# Substitutions in a minibinder against the histidine kinase BarA

The target was the hybrid sensory histidine kinase BarA from Rosistilla.

Target sequence: MNEEHSLRFANALKRLSGDAELLTAMASIVSDDAPEIVTELETQLQAGDTTAIVAAAHKLKGMCSTFEEGHPVSLLEDVIHSARGGAVDEARITYSRCAPEIHELLQEIANLRDG

Starting binder sequence: SKEEQERLDKIRVIKLARIHFNIASGDGGENDTPEQIEAKKKKLREDLEKMAEFAKTSPVVLKALKKNIRFLLEYSDNKYALEVVKEIAEKVFS

This is the structural model for those sequences.
């Protein structure tokens, strides 16, 4: 594991009591599953299907939250909340604010699997 | 043997990680019938009870199971899964 990966996910590693093997196993699962979930979320945000937006955003939040407790993952909770209330445009705006950082986070998680 | 136990511990920790994400990614059964929810609860209970049994003789599995339970109780809103996780927590943290 290189130094940049250890630093970026130091808090996640600490929450797992230093268990790097468990963290790597979790990173592998997220990297396998998350891309399809992101595609689904983005598709359903365009379609405006609030039920599907909530389902996809909740899945993505659940996958990422082990690695990052705060921003950008915390904004997925706001996406869920807006969509549950029927505020599709608000959900789209919130997602657009965090989407680049979500994609970056997933790349960082994938790099942890490989390292 | 110690080597065989270490190998089994790794397999069981990976299984716990998969169970964790299945729960965390779940929507709490919003689109399921009551029968489908009970089937999912039964499967989850069987899986977690098996892990709790392994935890009796493996400090590694016990530690991982406790971490997963605490995480799920704090962050998951999967209603049916949380009912099962709470049952298992009573056995594990007693």
């Amino acid at each position: 594991m290189n130094e940049e990966h250890s630093l970026r996910f130091a808090n996640a590693l600490k929450r797992l009591s230093g268990d790097a093997e468990l963290l790597t196993a979790m990173a592998s699962i997220v990297s396998d599953d998350a891309p399809e979930i992101v595609t689904e979320l983005e598709t359903q945000l365009q379609a405006g299907d609030t039920t599907a937006i909530v389902a996809a955003a909740h899945k993505l939040k659940g996958m990422c939250s082990t690695f990052e407790e705060g921003h950008p993952v915390s904004l997925l909770e706001d996406v869920i909340h807006s969509a549950r209330g029927g505020a599709v445009d608000e959900a789209r705006i919130t997602y657009s604010r965090c989407a680049p950082e979500i994609h970056e986070l997933l790349q960082e998680i994938a790099n942890l699997r490989d390292g | 043997s110690k080597e065989e136990q270490e190998r089994l511990d790794k397999i069981r920790v990976i299984k716990l990680a998969r169970i964790h994400f299945n729960i965390a990614s779940g929507d709490g059964g919003e689109n399921d019938t009551p029968e489908q929810i009970e089937a999912k609860k039964k499967k989850l209970r069987e899986d977690l009870e098996k892990m709790a049994e392994f935890a009796k003789t493996s400090p590694v599995v016990l530690k991982a199971l406790k971490k997963n339970i605490r995480f799920l109780l704090e962050y998951s809103d999967n209603k049916y899964a949380l009912e099962v996780v709470k049952e298992i927590a009573e056995k594990v943290f007693s």

All structures and binding effects were predicted from modelled interfaces, and none was measured.

## 1. Variant H20E

H20E, in helix 1 of the binder, was predicted to bind more weakly than the starting design. His20 had rested against target Met26 and hydrogen-bonded to target Thr66, whereas Glu20 could not be placed reliably. A flexible, charged carboxylate was probably a poor substitute for a ring that offered both a packing surface and a polar contact. The starting design remained the current lead.

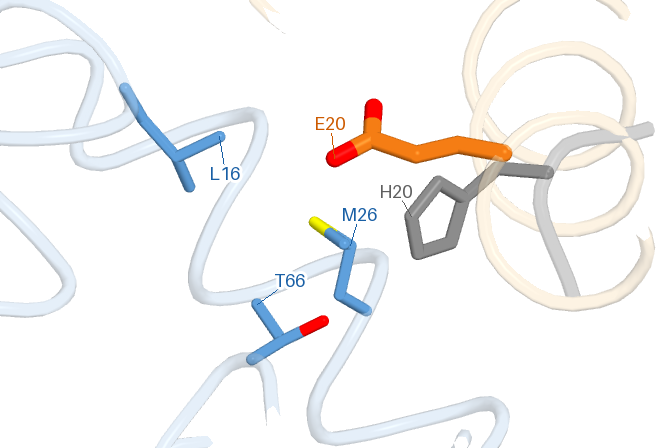
H20E beside target Leu16, Met26 and Thr66, with the old side chain in gray, the new one in orange and target residues in blue. In every panel, a dashed line is a polar contact in that particular model; the text follows the consensus of the predictions, so the two can differ.

## 2. Variant S25T

With S25T, also in helix 1, the binder was predicted to bind far more tightly, and this variant became the current lead. Ser25 had touched only Lys59 of the target, while Thr25 also reached Gly62 and Met63 on the same target helix. Threonine keeps the hydroxyl of serine and adds a methyl group, which plausibly filled a small space beside the glycine and the nonpolar methionine.

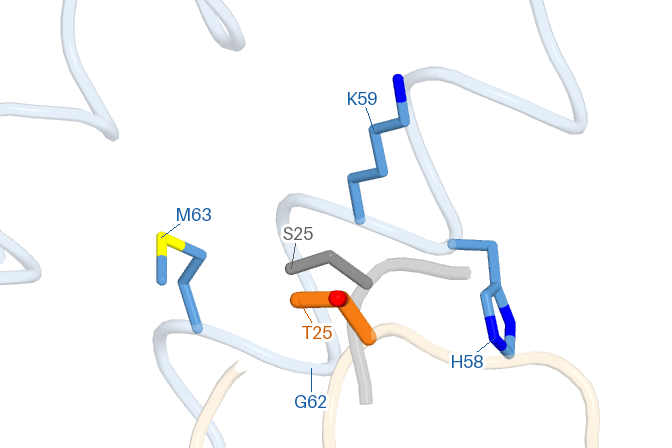
S25T with target His58, Lys59, Gly62 and Met63.

## 3. Variant F71L

The helix 3 substitution F71L was predicted to weaken binding and was not kept. Phe71 had lain against target Arg15, Leu16 and Thr66, whereas Leu71 met Leu16 and Met26. Among other shifts, binder Tyr75 and Asp77 gained hydrogen bonds to target Glu69 and His58, respectively, while binder Phe21 lost target Thr66 and binder Gly26 lost its backbone hydrogen bond to His58. The broad aromatic ring seemed to span this patch better than leucine did.

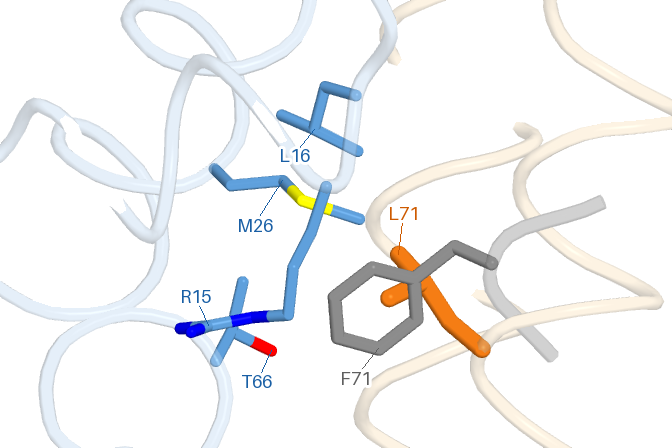
F71L among target Arg15, Leu16, Met26 and Thr66.

## 4. Variant T25R

T25R, in helix 1, was predicted to bind far more weakly than the current lead. Arg25 formed a salt bridge with target Asp33 and a backbone hydrogen bond with target His58, and it still touched Met63. However, it gave up the threonine's packing against target Lys59 and Gly62 and brought its positive charge close to that lysine. Elsewhere, binder Lys67 gained a salt bridge to target Asp19, and binder Gly26 lost its bond to His58. Repulsion and the loss of a compact fit probably outweighed the new polar contacts.

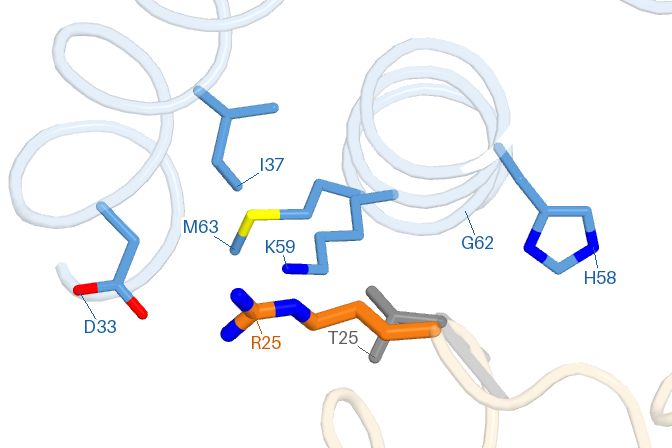
T25R with target Asp33, Ile37, His58, Lys59, Gly62 and Met63.

## 5. Variant H20L

Much weaker binding was predicted for H20L in helix 1. The histidine's contacts with target Met26 and Thr66 gave way to a leucine whose position was uncertain. Leucine can pack against methionine, but its side chain cannot form a hydrogen bond. Taken with H20E, this suggested that neither polarity nor nonpolar bulk alone could replace the imidazole ring.

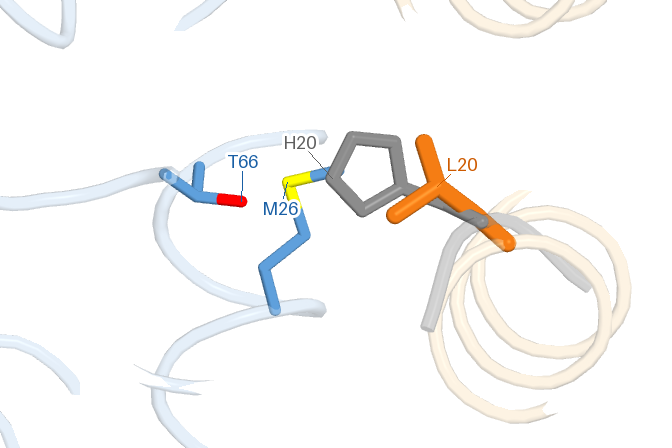
H20L next to target Met26 and Thr66.

## 6. Variant V13H

The variant carrying V13H, earlier in helix 1, was predicted to bind far more weakly. Val13 had made a simple nonpolar contact with target Leu22. His13 retained it, touched target Glu21 and hydrogen-bonded to target Asp19, so the contacts alone did not explain the loss. One possibility was that a larger, polar ring was costly to bury against the leucine.

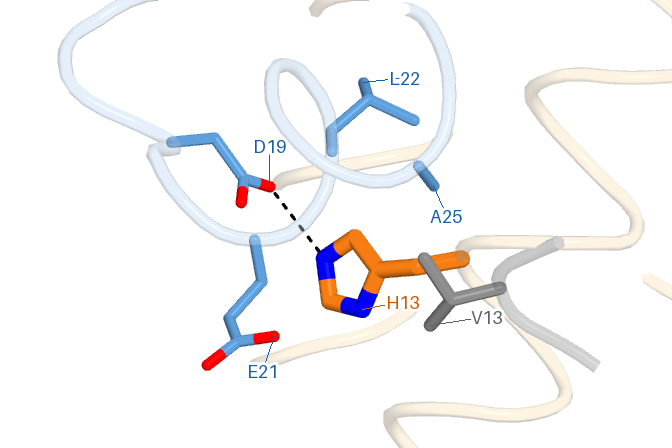
V13H with target Asp19, Glu21, Leu22 and Ala25.

## 7. Variant T25N

T25N, in helix 1, caused a large drop in predicted binding, and Thr25 was retained. Asn25 still touched target Lys59 and made a backbone hydrogen bond with target His58, but it no longer reached Gly62 or Met63. As with arginine, an added polar contact apparently could not compensate for losing the close fit of a short, branched side chain.

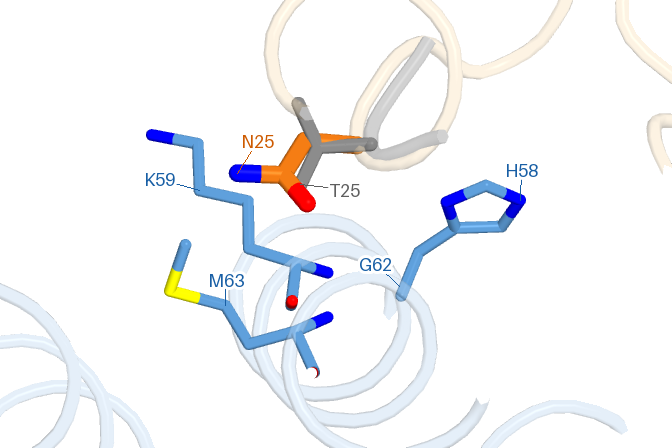
T25N alongside target His58, Lys59, Gly62 and Met63.

## 8. Variant K67R

With K67R in helix 3, the binder was predicted to bind more weakly. Lys67 had hydrogen-bonded to the backbone of target Ser17 and lain against Ser17 and Asp19, both in a loop. Arg67 kept these contacts, added packing and a hydrogen bond at target Leu16, and formed a salt bridge with Asp19. The richer network did not account for the outcome, although confining a bulky charged group against this loop may have cost more than it returned.

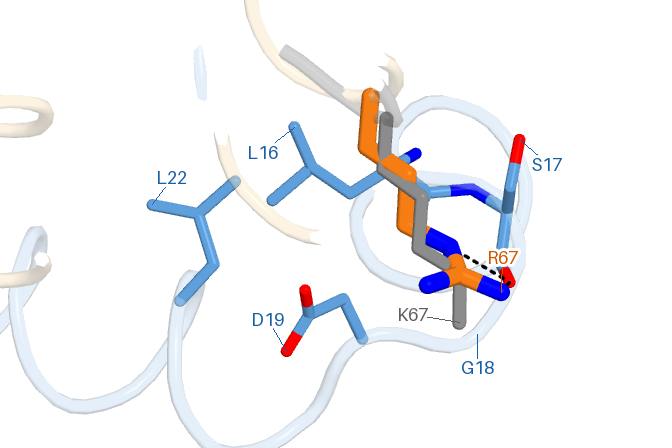
K67R with target Leu16, Ser17, Gly18, Asp19 and Leu22.

## 9. Variant G26D

G26D, in the loop after helix 1, was predicted to bind more tightly and joined S25T in the current lead. Gly26 and Asp26 each made a backbone hydrogen bond with target His58, so no new contact explained the gain. Aspartate may have restricted the flexibility that glycine allowed, or its negative charge may have suited the region around target His58 and Lys59.

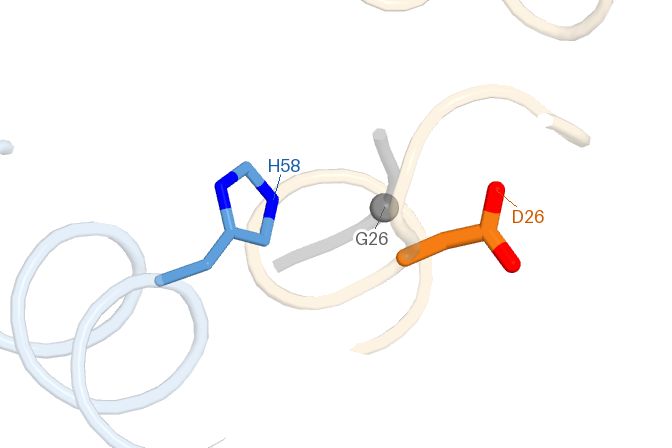
G26D beside target His58.

## 10. Variant F71A

The helix 3 variant F71A was predicted to bind far more weakly. In the current lead, Phe71 covered target Arg15 and Leu16, which Ala71 only grazed. The plain loss with leucine and the large loss with alanine were consistent with a need for a broad nonpolar surface at this position.

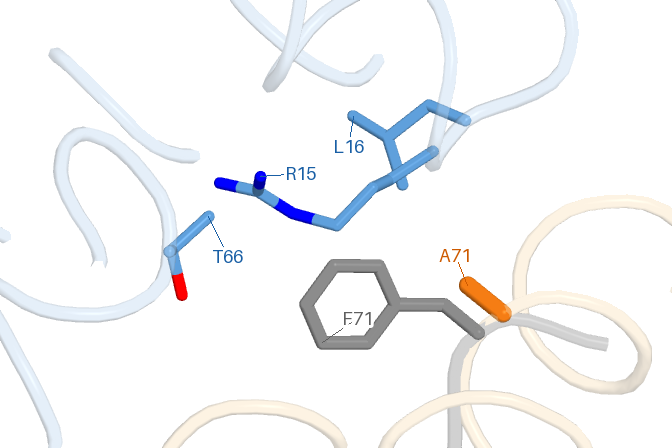
F71A with target Arg15, Leu16 and Thr66.

## 11. Variant A24M

Tighter binding was predicted for A24M in helix 1, and the substitution was added to the current lead. Ala24 and Met24 both sat against target Gly62, so the gain came without a new partner. Glycine leaves an open patch on a helix surface, and the longer, flexible methionine may have covered it more fully.

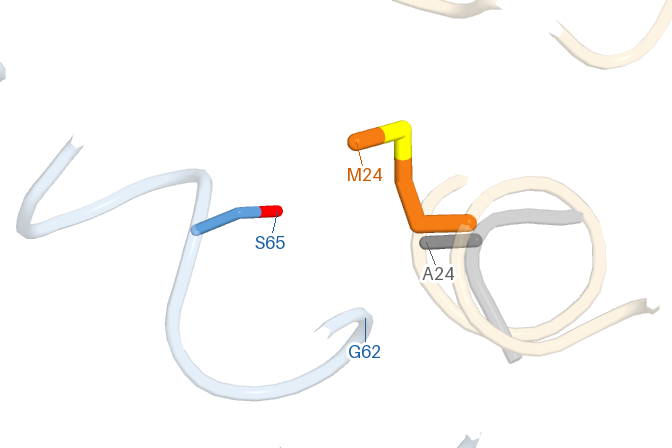
A24M near target Gly62 and Ser65.

## 12. Variant D26N

The loop substitution D26N gave a variant predicted to bind more weakly, so Asp26 stayed. The backbone hydrogen bond to target His58 was lost, leaving Asn26 in only marginal contact with that residue. Because the two side chains are similar in size, the result pointed to a role for the negative charge, perhaps in positioning the binder loop.

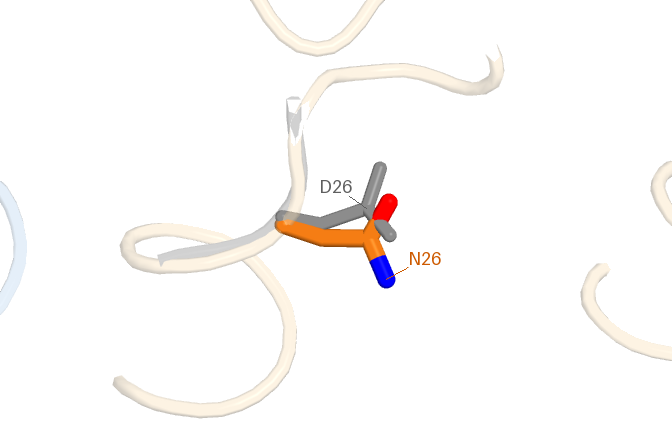
D26N, with no target residue near enough to be drawn.

## 13. Variant E30D

E30D, further along the same binder loop, left predicted binding about the same and was not carried forward. Glu30 had formed a salt bridge with target Arg84, whereas the shorter Asp30 made no persistent contact with the target. The bridge therefore appeared to contribute little, as is common for charge pairs exposed to water.

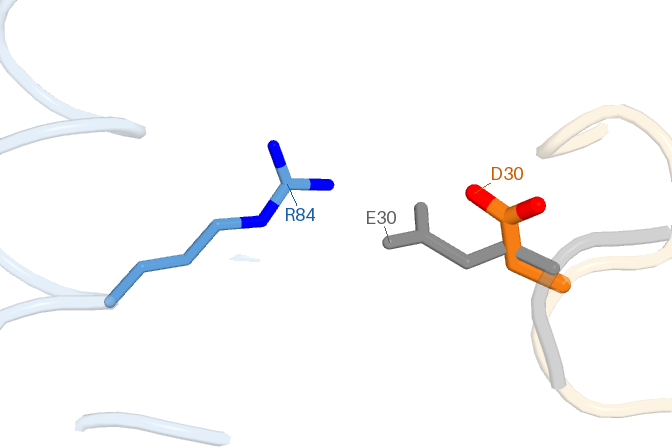
E30D with target Arg84.

## 14. Variant A17M

A17M, in helix 1, was predicted to bind more weakly than the current lead. Ala17 had fitted against target Ala25 and Met26, while Met17 lay against Leu22 and Met26. Binder Val13 lost target Leu22, and binder Phe21 lost target Thr66, although binder Ile14 gained Ala25. Binder Lys67 also exchanged its hydrogen bond to target Ser17 for a salt bridge with Asp19. These shifts suggested that the site had little spare room and that methionine displaced its neighbours.

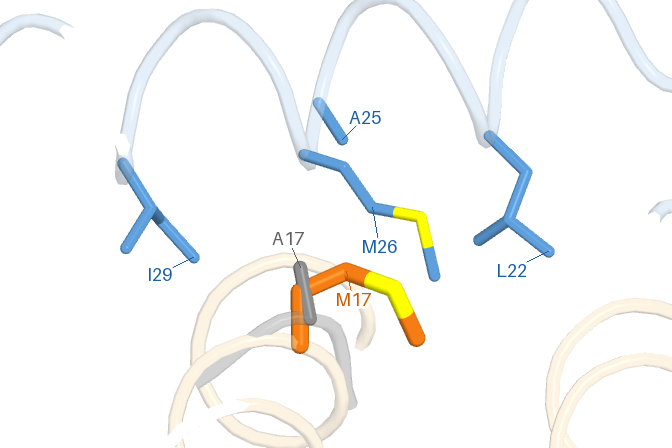
A17M among target Leu22, Ala25, Met26 and Ile29.

## 15. Variant K67A

The helix 3 variant K67A was predicted to bind more tightly and became the current lead. Ala67 gave up the lysine's hydrogen bond to the target Ser17 backbone and only brushed target Leu16, Ser17, Asp19 and Leu22. Meanwhile, binder Lys63 came to rest on target Asp19, and binder Ala64 formed a backbone hydrogen bond with it. Removing the long side chain probably let helix 3 settle against the target loop, which would also fit the weaker prediction for arginine.

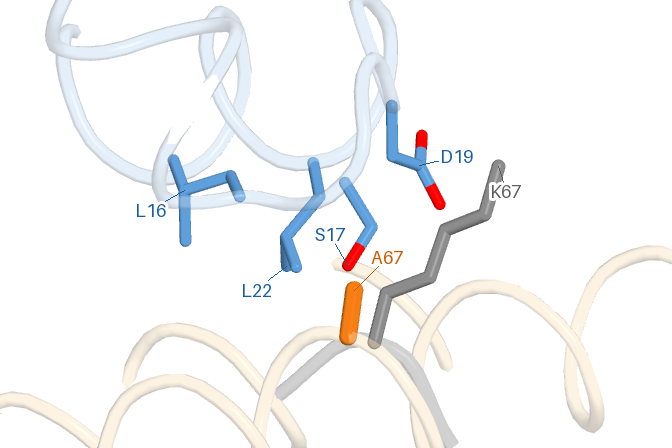
K67A with target Leu16, Ser17, Asp19 and Leu22.

## 16. Variant F21I

F21I, in helix 1, was predicted to bind about as tightly as the current lead, which kept Phe21. The phenylalanine had spanned target Met26, Ile29, Val30, Met63 and Thr66, whereas Ile21 reached only Ile29 and Val30. The smaller footprint did not explain the unchanged outcome, though packing against those aliphatic residues may have supplied most of this position's value.

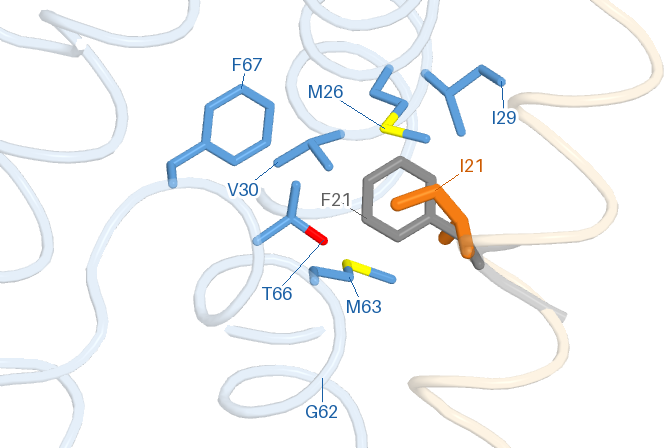
F21I with target Met26, Ile29, Val30, Gly62, Met63, Thr66 and Phe67.

## 17. Variant I14M

Predicted binding was essentially unchanged by I14M in helix 1, and the substitution was not adopted. Ile14 had scarcely reached target Ala25 and Ile29, while Met14 made fuller contact with both. Any benefit may have been offset by the cost of ordering a more flexible side chain.

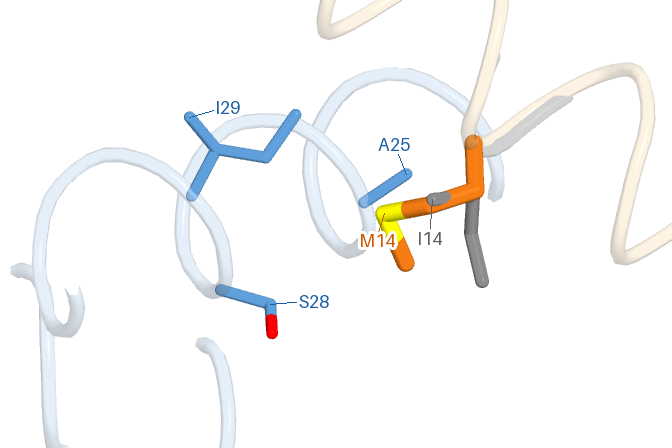
I14M beside target Ala25, Ser28 and Ile29.

## Final design and the preferences of the target

The best design overall carried A24M, S25T, G26D and K67A, and it was predicted to bind far more tightly than the starting design. Its interface was modelled with confidence.

Final binder sequence: SKEEQERLDKIRVIKLARIHFNIMTDDGGENDTPEQIEAKKKKLREDLEKMAEFAKTSPVVLKALKANIRFLLEYSDNKYALEVVKEIAEKVFS

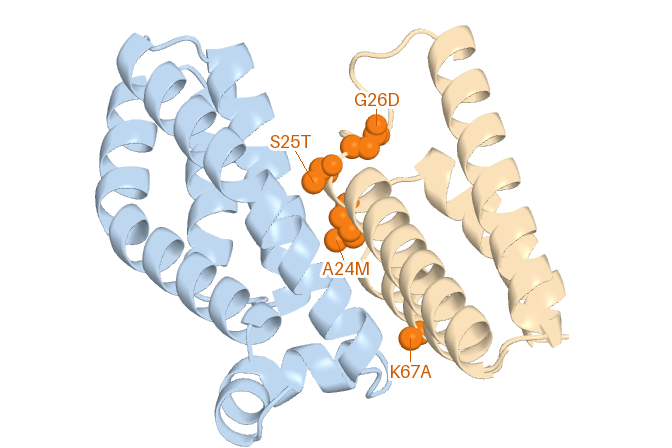
The whole final complex, with the target in pale blue, the binder in pale orange and the side chains that differ from the start as orange spheres.

The predictions favored a closely fitted, largely nonpolar face on binder helix 1. Compact side chains did best at Val13 against target Leu22, at Ala17 against target Ala25 and Met26, and at Thr25 against target Lys59, Gly62 and Met63. Binder His20 combined packing on target Met26 with a hydrogen bond to Thr66, and neither replacement matched it. Binder position 24 benefited from methionine over target Gly62, while position 21 accepted either phenylalanine or isoleucine. Binder Arg18 paired with target Asp33, but its importance was not tested.

Outside that helix, the predictions favored aspartate at binder position 26 near target His58, a large aromatic residue at position 71 over target Arg15 and Leu16, and a small residue at position 67 facing the target loop at Ser17 and Asp19. The changes tried at binder positions 14 and 30 mattered little. The choices to avoid were histidine at 13, added bulk at 17, longer polar or positive side chains at 25, long basic ones at 67 and smaller ones at 71. Across these variants, side chains that fitted the available space were a better guide to predicted affinity than added hydrogen bonds or salt bridges.